# Swapping side chains on a nanobody against a Halomonas antitoxin

The target is a putative antitoxin of the TIGR02293 family from Halomonas, or possibly one domain of it: MSHNTHDRILAVVNLAADVFEDREVAISWMNRPNAALEGHTPSALCDTELGERQVRQVLHALEWGGVV

The starting binder is a 125-residue nanobody: QVQLVESGGGVVQTGDSLMLSCTVSGHTSDALSIGWFRQTPRKQREFVAAIRWRKDRSIYGNSVKGRFTVSRDNAKNMVYLRMNSLKPEDTAVYFCAVPDLLRNMGNPFAEYDYWGQGTQVTVSS

Predicted starting complex, target first:
Amino acid sequence: MSHNTHDRILAVVNLAADVFEDREVAISWMNRPNAALEGHTPSALCDTELGERQVRQVLHALEWGGVV
Amino acid sequence: QVQLVESGGGVVQTGDSLMLSCTVSGHTSDALSIGWFRQTPRKQREFVAAIRWRKDRSIYGNSVKGRFTVSRDNAKNMVYLRMNSLKPEDTAVYFCAVPDLLRNMGNPFAEYDYWGQGTQVTVSS
Repeated sequence: MSHNTHDRILAVVNLAADVFEDREVAISWMNRPNAALEGHTPSALCDTELGERQVRQVLHALEWGGVV
Repeated sequence: QVQLVESGGGVVQTGDSLMLSCTVSGHTSDALSIGWFRQTPRKQREFVAAIRWRKDRSIYGNSVKGRFTVSRDNAKNMVYLRMNSLKPEDTAVYFCAVPDLLRNMGNPFAEYDYWGQGTQVTVSS
């Protein structure tokens, strides 16, 4: 795992933990295939900046119920 | 399973303030946030504001930013929408709503799952 990918995963896990209010739920979610991400895991998408943005968009939708 | 009841609507004049309340009851353990929406006969339902139940974070629709404030009282299971500087364009039926986190985890664009009956706000010129 590259340094940049590791940093992106850590940042997204922290965001997910804040959204779900549970770090273990966040880590589990990061490693599950997700239909909203075309079956990819959130952690796998963090290989790229674009993939990270997609994961952050999904977390925002989960936090606010798809608004805004 | 979840019940939402809005109150506080009425007829007011342009420039007035009004505060709406939403009482939430039933089982909502998985809801992260609660939102306010409004509906006029001519337009799609419009997002107004939302607030996290257990964090100090709120978001606002562009048309109400700076004029409306969403707040909560967790001890009473209530959420409030304070509406200042009201305009005729704010006339609508206002609803509070909550998402279901478990359903939404697989659908990032899921809509809110539970809705109140609405309360009418009418702003006269």

The site on the target combines an acidic patch (D18, E21 and E63) with hydrophobic residues such as V19, F20, W29 and W64, and a tail running from G65 to V68. The nanobody meets it mainly through its CDR2 and CDR3 loops. Both chains are numbered sequentially, without an antibody numbering scheme.

All structures and outcomes here are computed predictions, untested by experiment. Each candidate is made from, and compared with, the best so far, called the working design.

## 1. R57V

Valine replaces arginine in CDR2, and computed binding goes down. The binder's R57 forms salt bridges with the target's D18 and E63 and rests against W64. With valine, the nanobody cannot be placed reliably, so blaming the lost charge would be a guess.

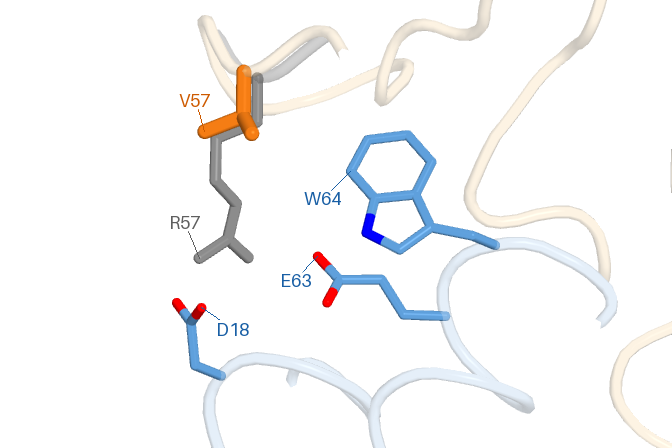
R57V near the target's D18, E63 and W64, with the old side chain gray, the new one orange and target residues blue. In every panel, a dashed line is a polar contact in that particular model; a bond that most other predictions lack is treated as absent in the text.

## 2. I59K

This candidate puts lysine at position 59 of CDR2, and predicted binding is improved. Isoleucine touches only the target's W64. Lysine keeps that contact, reaches V67 and V68, and hydrogen-bonds to the V68 backbone, so its length and polar tip may suit the tail. The binder's R52 and M105 also gain hydrogen bonds. I59K joins the working design.

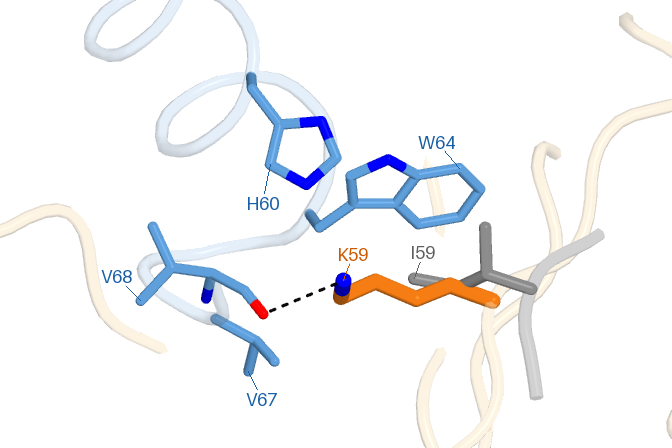
I59K beside the target's H60, W64, V67 and V68.

## 3. A31P

Swapping alanine for proline in CDR1 is expected to reduce affinity. Neither residue makes lasting contact with the target here. Elsewhere, the binder's R52 gains a salt bridge to the target's D18, but S33 stops leaning on W64 and M105 loses its backbone hydrogen bond to W29. Proline restricts the backbone and may shift the loop.

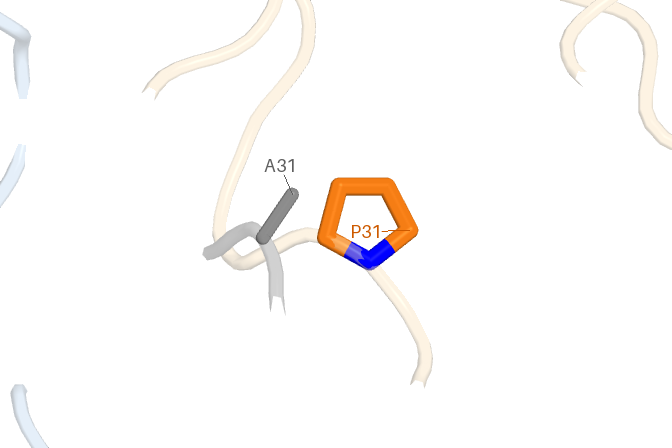
A31P, with no target residue near enough to draw.

## 4. P99R

With arginine in place of proline in CDR3, computed binding goes up sharply. Proline only grazes the target's G65, whereas arginine sits against it and hydrogen-bonds to the backbone of L62. Carbonyls near the end of a helix often lack partners, which could make this a good spot for a long hydrogen-bond donor.

The binder's L101 also gains contact with the target's V19 and E63, though a few contacts elsewhere fall away. The working design now carries I59K and P99R.

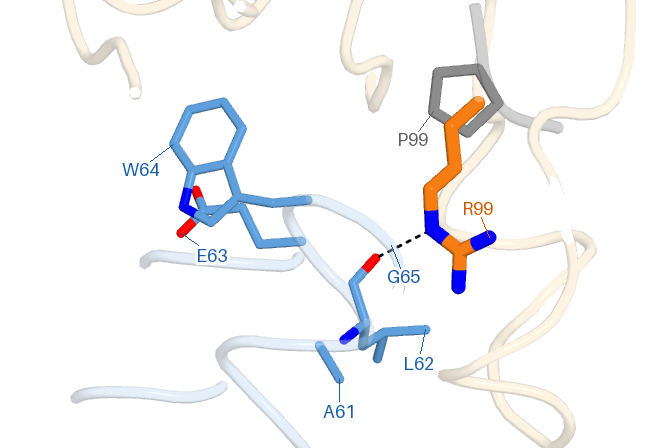
P99R alongside the target's A61, L62, E63, W64 and G65.

## 5. R52T and S58F

CDR2 takes threonine at 52 and phenylalanine at 58, and predicted binding is greatly reduced. The binder's R52 forms salt bridges with the target's E21 and E63 and a hydrogen bond to the V19 backbone. Threonine still touches E63 and W64 but makes none of those polar links. Position 58 skims W64 before and after. Losing the arginine is the likelier cause, though the paired swaps cannot prove it.

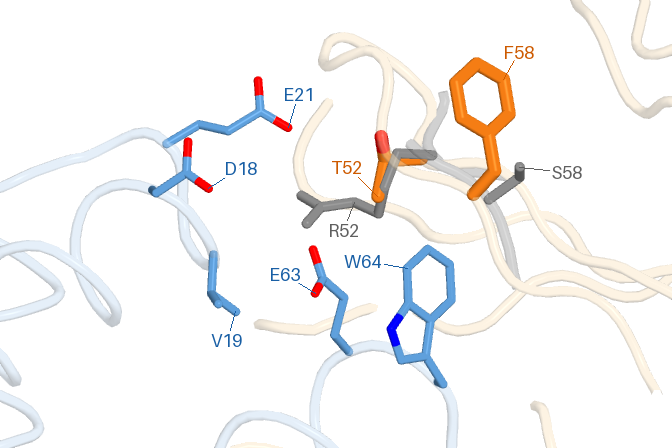
R52T and S58F with the target's D18, V19, E21, E63 and W64.

## 6. A50L

Computed binding goes down when leucine replaces this CDR2 alanine. Both side chains lie against the target's W64, so the contacts do not explain the drop. There may be too little room for the larger one.

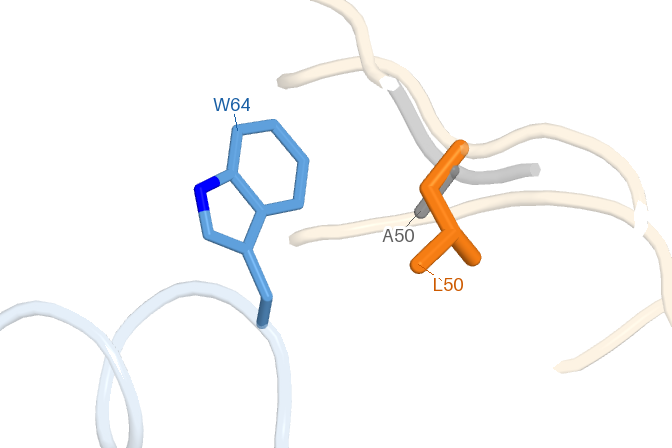
A50L next to the target's W64.

## 7. R52T and R57W

Exchanging these CDR2 arginines for threonine and tryptophan is expected to reduce affinity substantially. In the working design, they pair with the target's acidic D18, E21 and E63. The candidate has no dependable modelled position. Removing so much positive charge is a plausible cause, but neither swap can be singled out.

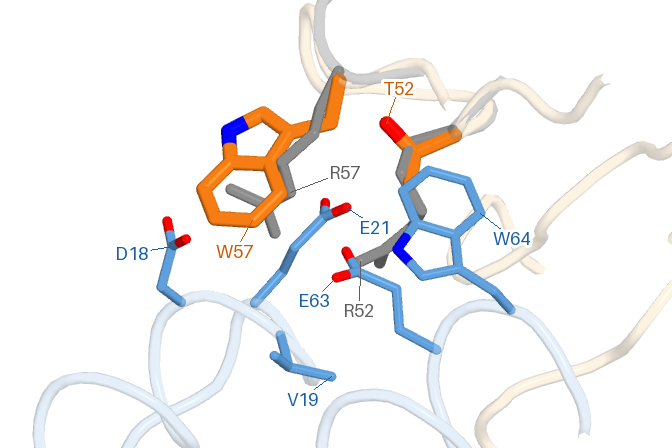
R52T and R57W laid onto the earlier design's pose, near the target's D18, V19, E21, E63 and W64.

## 8. R54H

Histidine takes over from arginine at 54 in CDR2, and predicted binding is essentially unchanged. The salt bridge to the target's E21 fades to a faint touch, while the binder's A31 picks up contact with the target's F20. That bridge seems dispensable, perhaps because the binder's R52 also pairs with E21. The working design keeps R54.

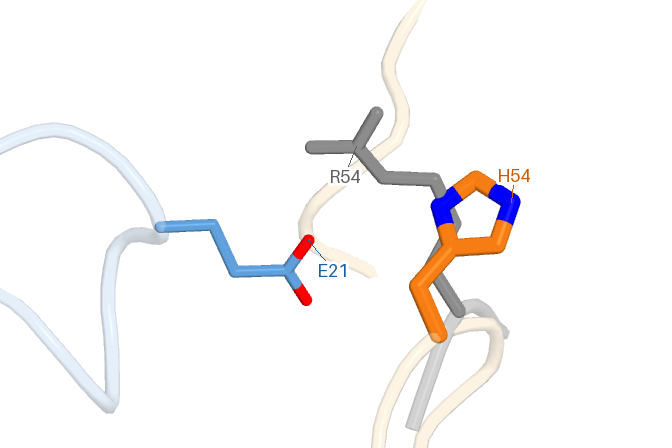
R54H beside the target's E21.

## 9. R57G

Cutting this CDR2 arginine back to glycine leaves computed binding about level. Its salt bridges to the target's D18 and E63 vanish, along with most of its contact with W64. However, the binder's K55 forms a new bridge to E63 and may be compensating.

Charge at 57 therefore looks optional in this working design, which stays as it is. The earlier valine result could reflect that residue's branched shape or the different design it was tried in.

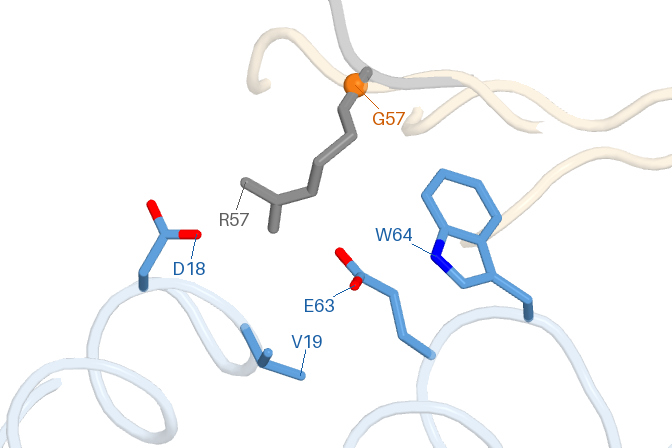
R57G with the target's D18, V19, E63 and W64.

## 10. K59I and L101I

Position 59 in CDR2 returns to isoleucine while leucine 101 in CDR3 becomes isoleucine, a combination expected to enhance affinity. I59 keeps contact with the target's W64 and V68 but gives up H60 and V67. I101 stays against the target's E63 and trades V19 for F20, whose aromatic ring is a natural partner for a hydrophobic side chain.

Elsewhere in the binder, A31 and R52 gain contacts while M105 and P108 lose some. Lysine beat isoleucine at 59 earlier, which makes L101I tempting to credit, but neither swap is tested alone here. Both enter the working design.

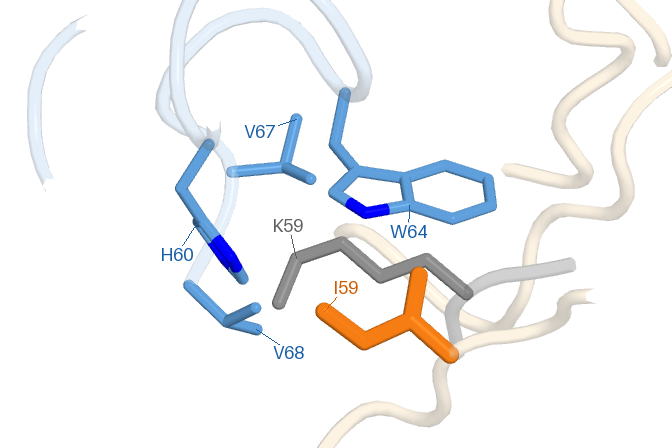
K59I near the target's H60, W64, V67 and V68.

## 11. R57Y

Predicted binding holds roughly steady with tyrosine at 57 in CDR2. Arginine's salt bridge to the target's E63 goes, and the tyrosine lies against E63 and W64. The binder's R54 and K55 lose salt bridges too, though K55 gains a hydrogen bond to the target's D18 backbone. The new contacts may offset the losses. The swap is not kept.

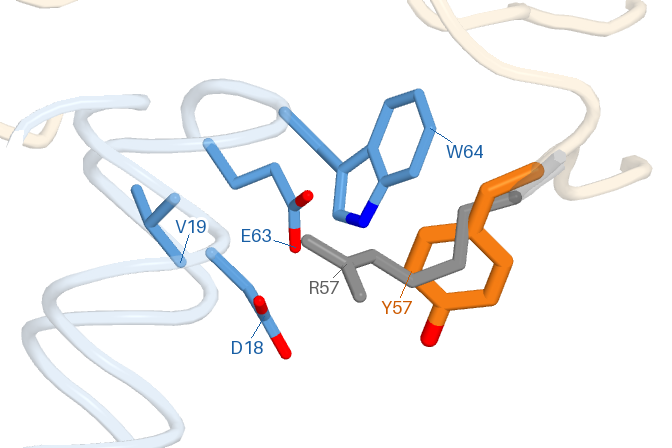
R57Y among the target's D18, V19, E63 and W64.

## 12. R52D

Aspartate replaces arginine at 52 in CDR2, and computed binding goes down steeply. No trustworthy arrangement of the complex emerges. The swap puts a short, negative side chain where arginine paired with the target's E21 and E63, so repulsion probably adds to the cost of losing those links.

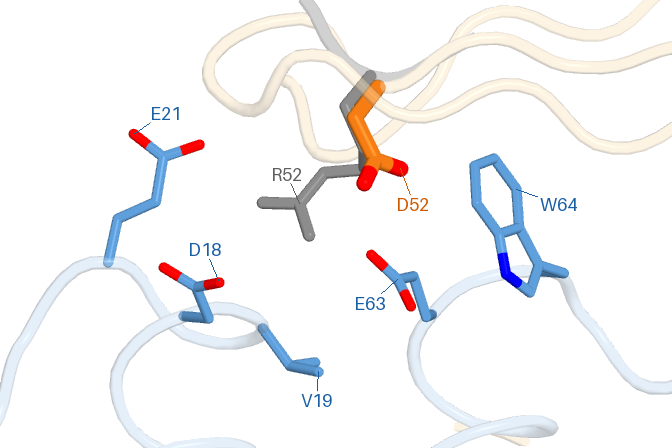
R52D laid onto the earlier design's pose, with the target's D18, V19, E21, E63 and W64.

## 13. R99T

This candidate carries threonine at 99 in CDR3, and predicted binding is strongly reduced. Arginine hydrogen-bonds to the target's L62 backbone and lies along W64 and G65, while threonine holds no consistent contact. The binder's A31, R54 and M105 lose contacts as well. Like the original proline, threonine seems too short to reach that backbone.

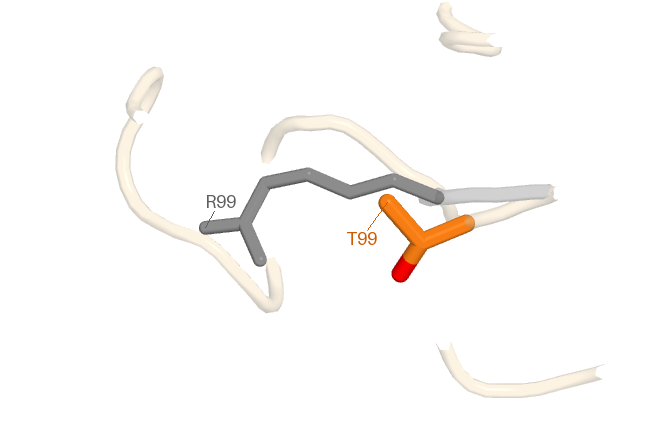
R99T, with the old binder laid onto the new pose and no target residue near enough to draw.

## 14. R52Y

Tyrosine at 52 in CDR2 is expected to reduce affinity. It preserves the hydrogen bond to the target's V19 backbone, touches E21, E63 and W64, and hydrogen-bonds to E63. Being neutral, it cannot replace the salt bridges. Doing part of arginine's job may be why it fares less badly than aspartate.

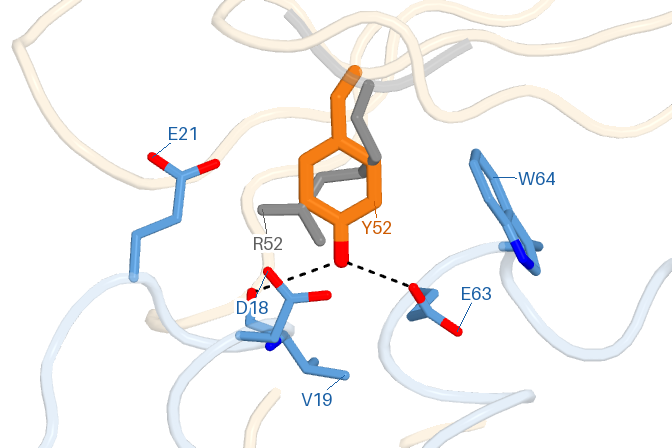
R52Y facing the target's D18, V19, E21, E63 and W64.

## 15. F109L

Leucine stands in for phenylalanine in CDR3, and computed binding hardly moves. Phenylalanine rests on the target's A61 and G66, which leucine only brushes. That packing appears to contribute little. F109 stays.

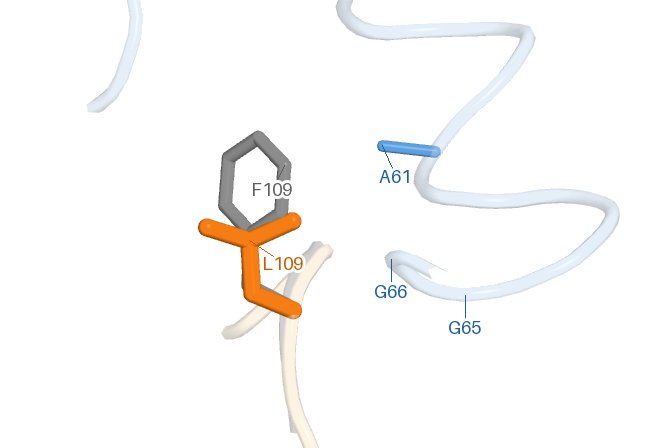
F109L by the target's A61, G65 and G66.

## 16. S58D

Changing this CDR2 serine to aspartate leaves predicted binding about the same. Either residue makes only glancing contact with the target's W64. The binder's R54 loses its salt bridge to the target's E21, again at no evident cost. The working design retains serine.

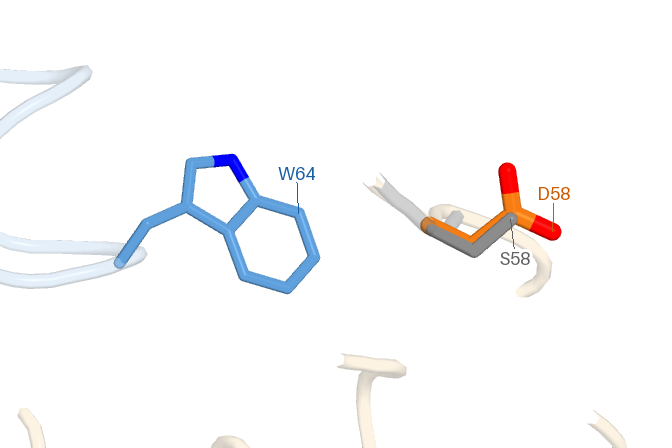
S58D near the target's W64.

## 17. S58R

With arginine at the same CDR2 position, expected affinity is much as before. Contact with the target's W64 remains marginal. Since opposite charges give similar results, this side chain probably lies outside the important part of the interface. Serine stays.

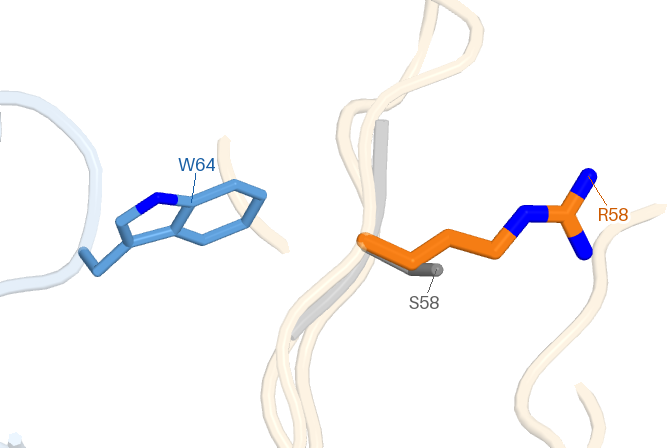
S58R near the target's W64.

## 18. R52W

Tryptophan goes in at 52 in CDR2, and computed binding falls a long way. The nanobody's placement becomes too uncertain to read new contacts. Tryptophan lacks the charge that pairs arginine with the target's E21 and E63, and its rigid bulk may fit poorly between V19 and W64.

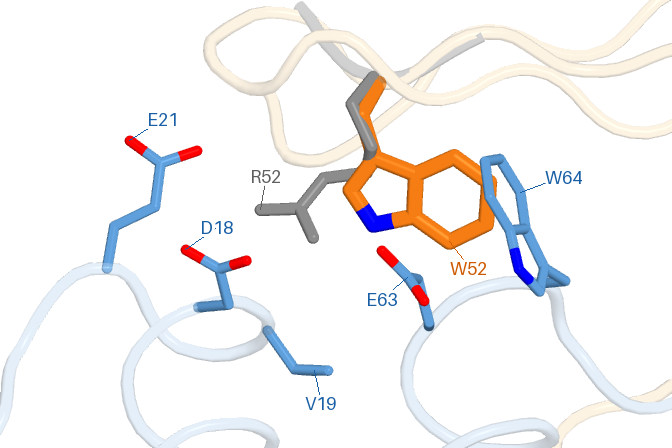
R52W laid onto the earlier design's pose, beside the target's D18, V19, E21, E63 and W64.

## What this target wants

The best design overall is candidate 10: QVQLVESGGGVVQTGDSLMLSCTVSGHTSDALSIGWFRQTPRKQREFVAAIRWRKDRSIYGNSVKGRFTVSRDNAKNMVYLRMNSLKPEDTAVYFCAVRDILRNMGNPFAEYDYWGQGTQVTVSS

It differs from the start only by P99R and L101I, since position 59 changes and then reverts. Its predicted binding is much improved, and its interface is modelled with confidence.

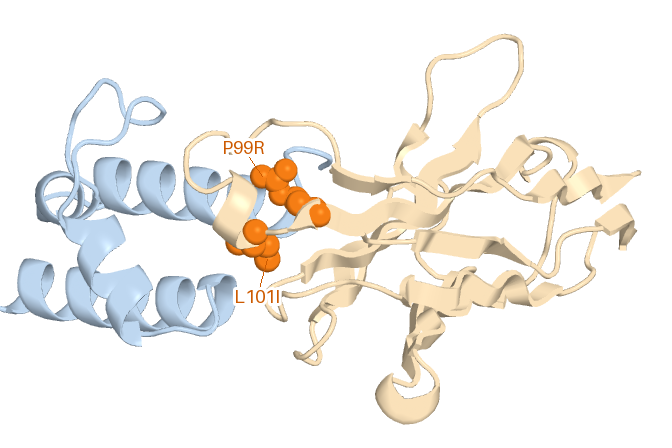
The whole final complex, with the target pale blue, the binder pale orange and the side chains changed by P99R and L101I as orange spheres.

Above all, the predictions favor arginine at binder positions 52 and 99. R52 pairs with the target's E21 and E63 and hydrogen-bonds to the V19 backbone, while R99 reaches the backbone of L62. Both also lie against the target's W64, as do the binder's S33, A50, I59 and Y112. Within that group, small alanine is preferred to leucine at 50, and either isoleucine or lysine can serve at 59.

Hydrophobic residues complete the modelled interface. The binder's I101, L102 and M105 cover the target's F20, and framework residues F37 and F47 meet its tail, though none of these is tested alone.

There is more freedom at binder positions 54, 58 and 109, and position 57 accepts glycine or tyrosine in designs carrying R99. The predictions argue against proline at 31, against valine at 57 at least in the starting design, and most strongly against shortening R99 or giving position 52 an acidic or very bulky side chain.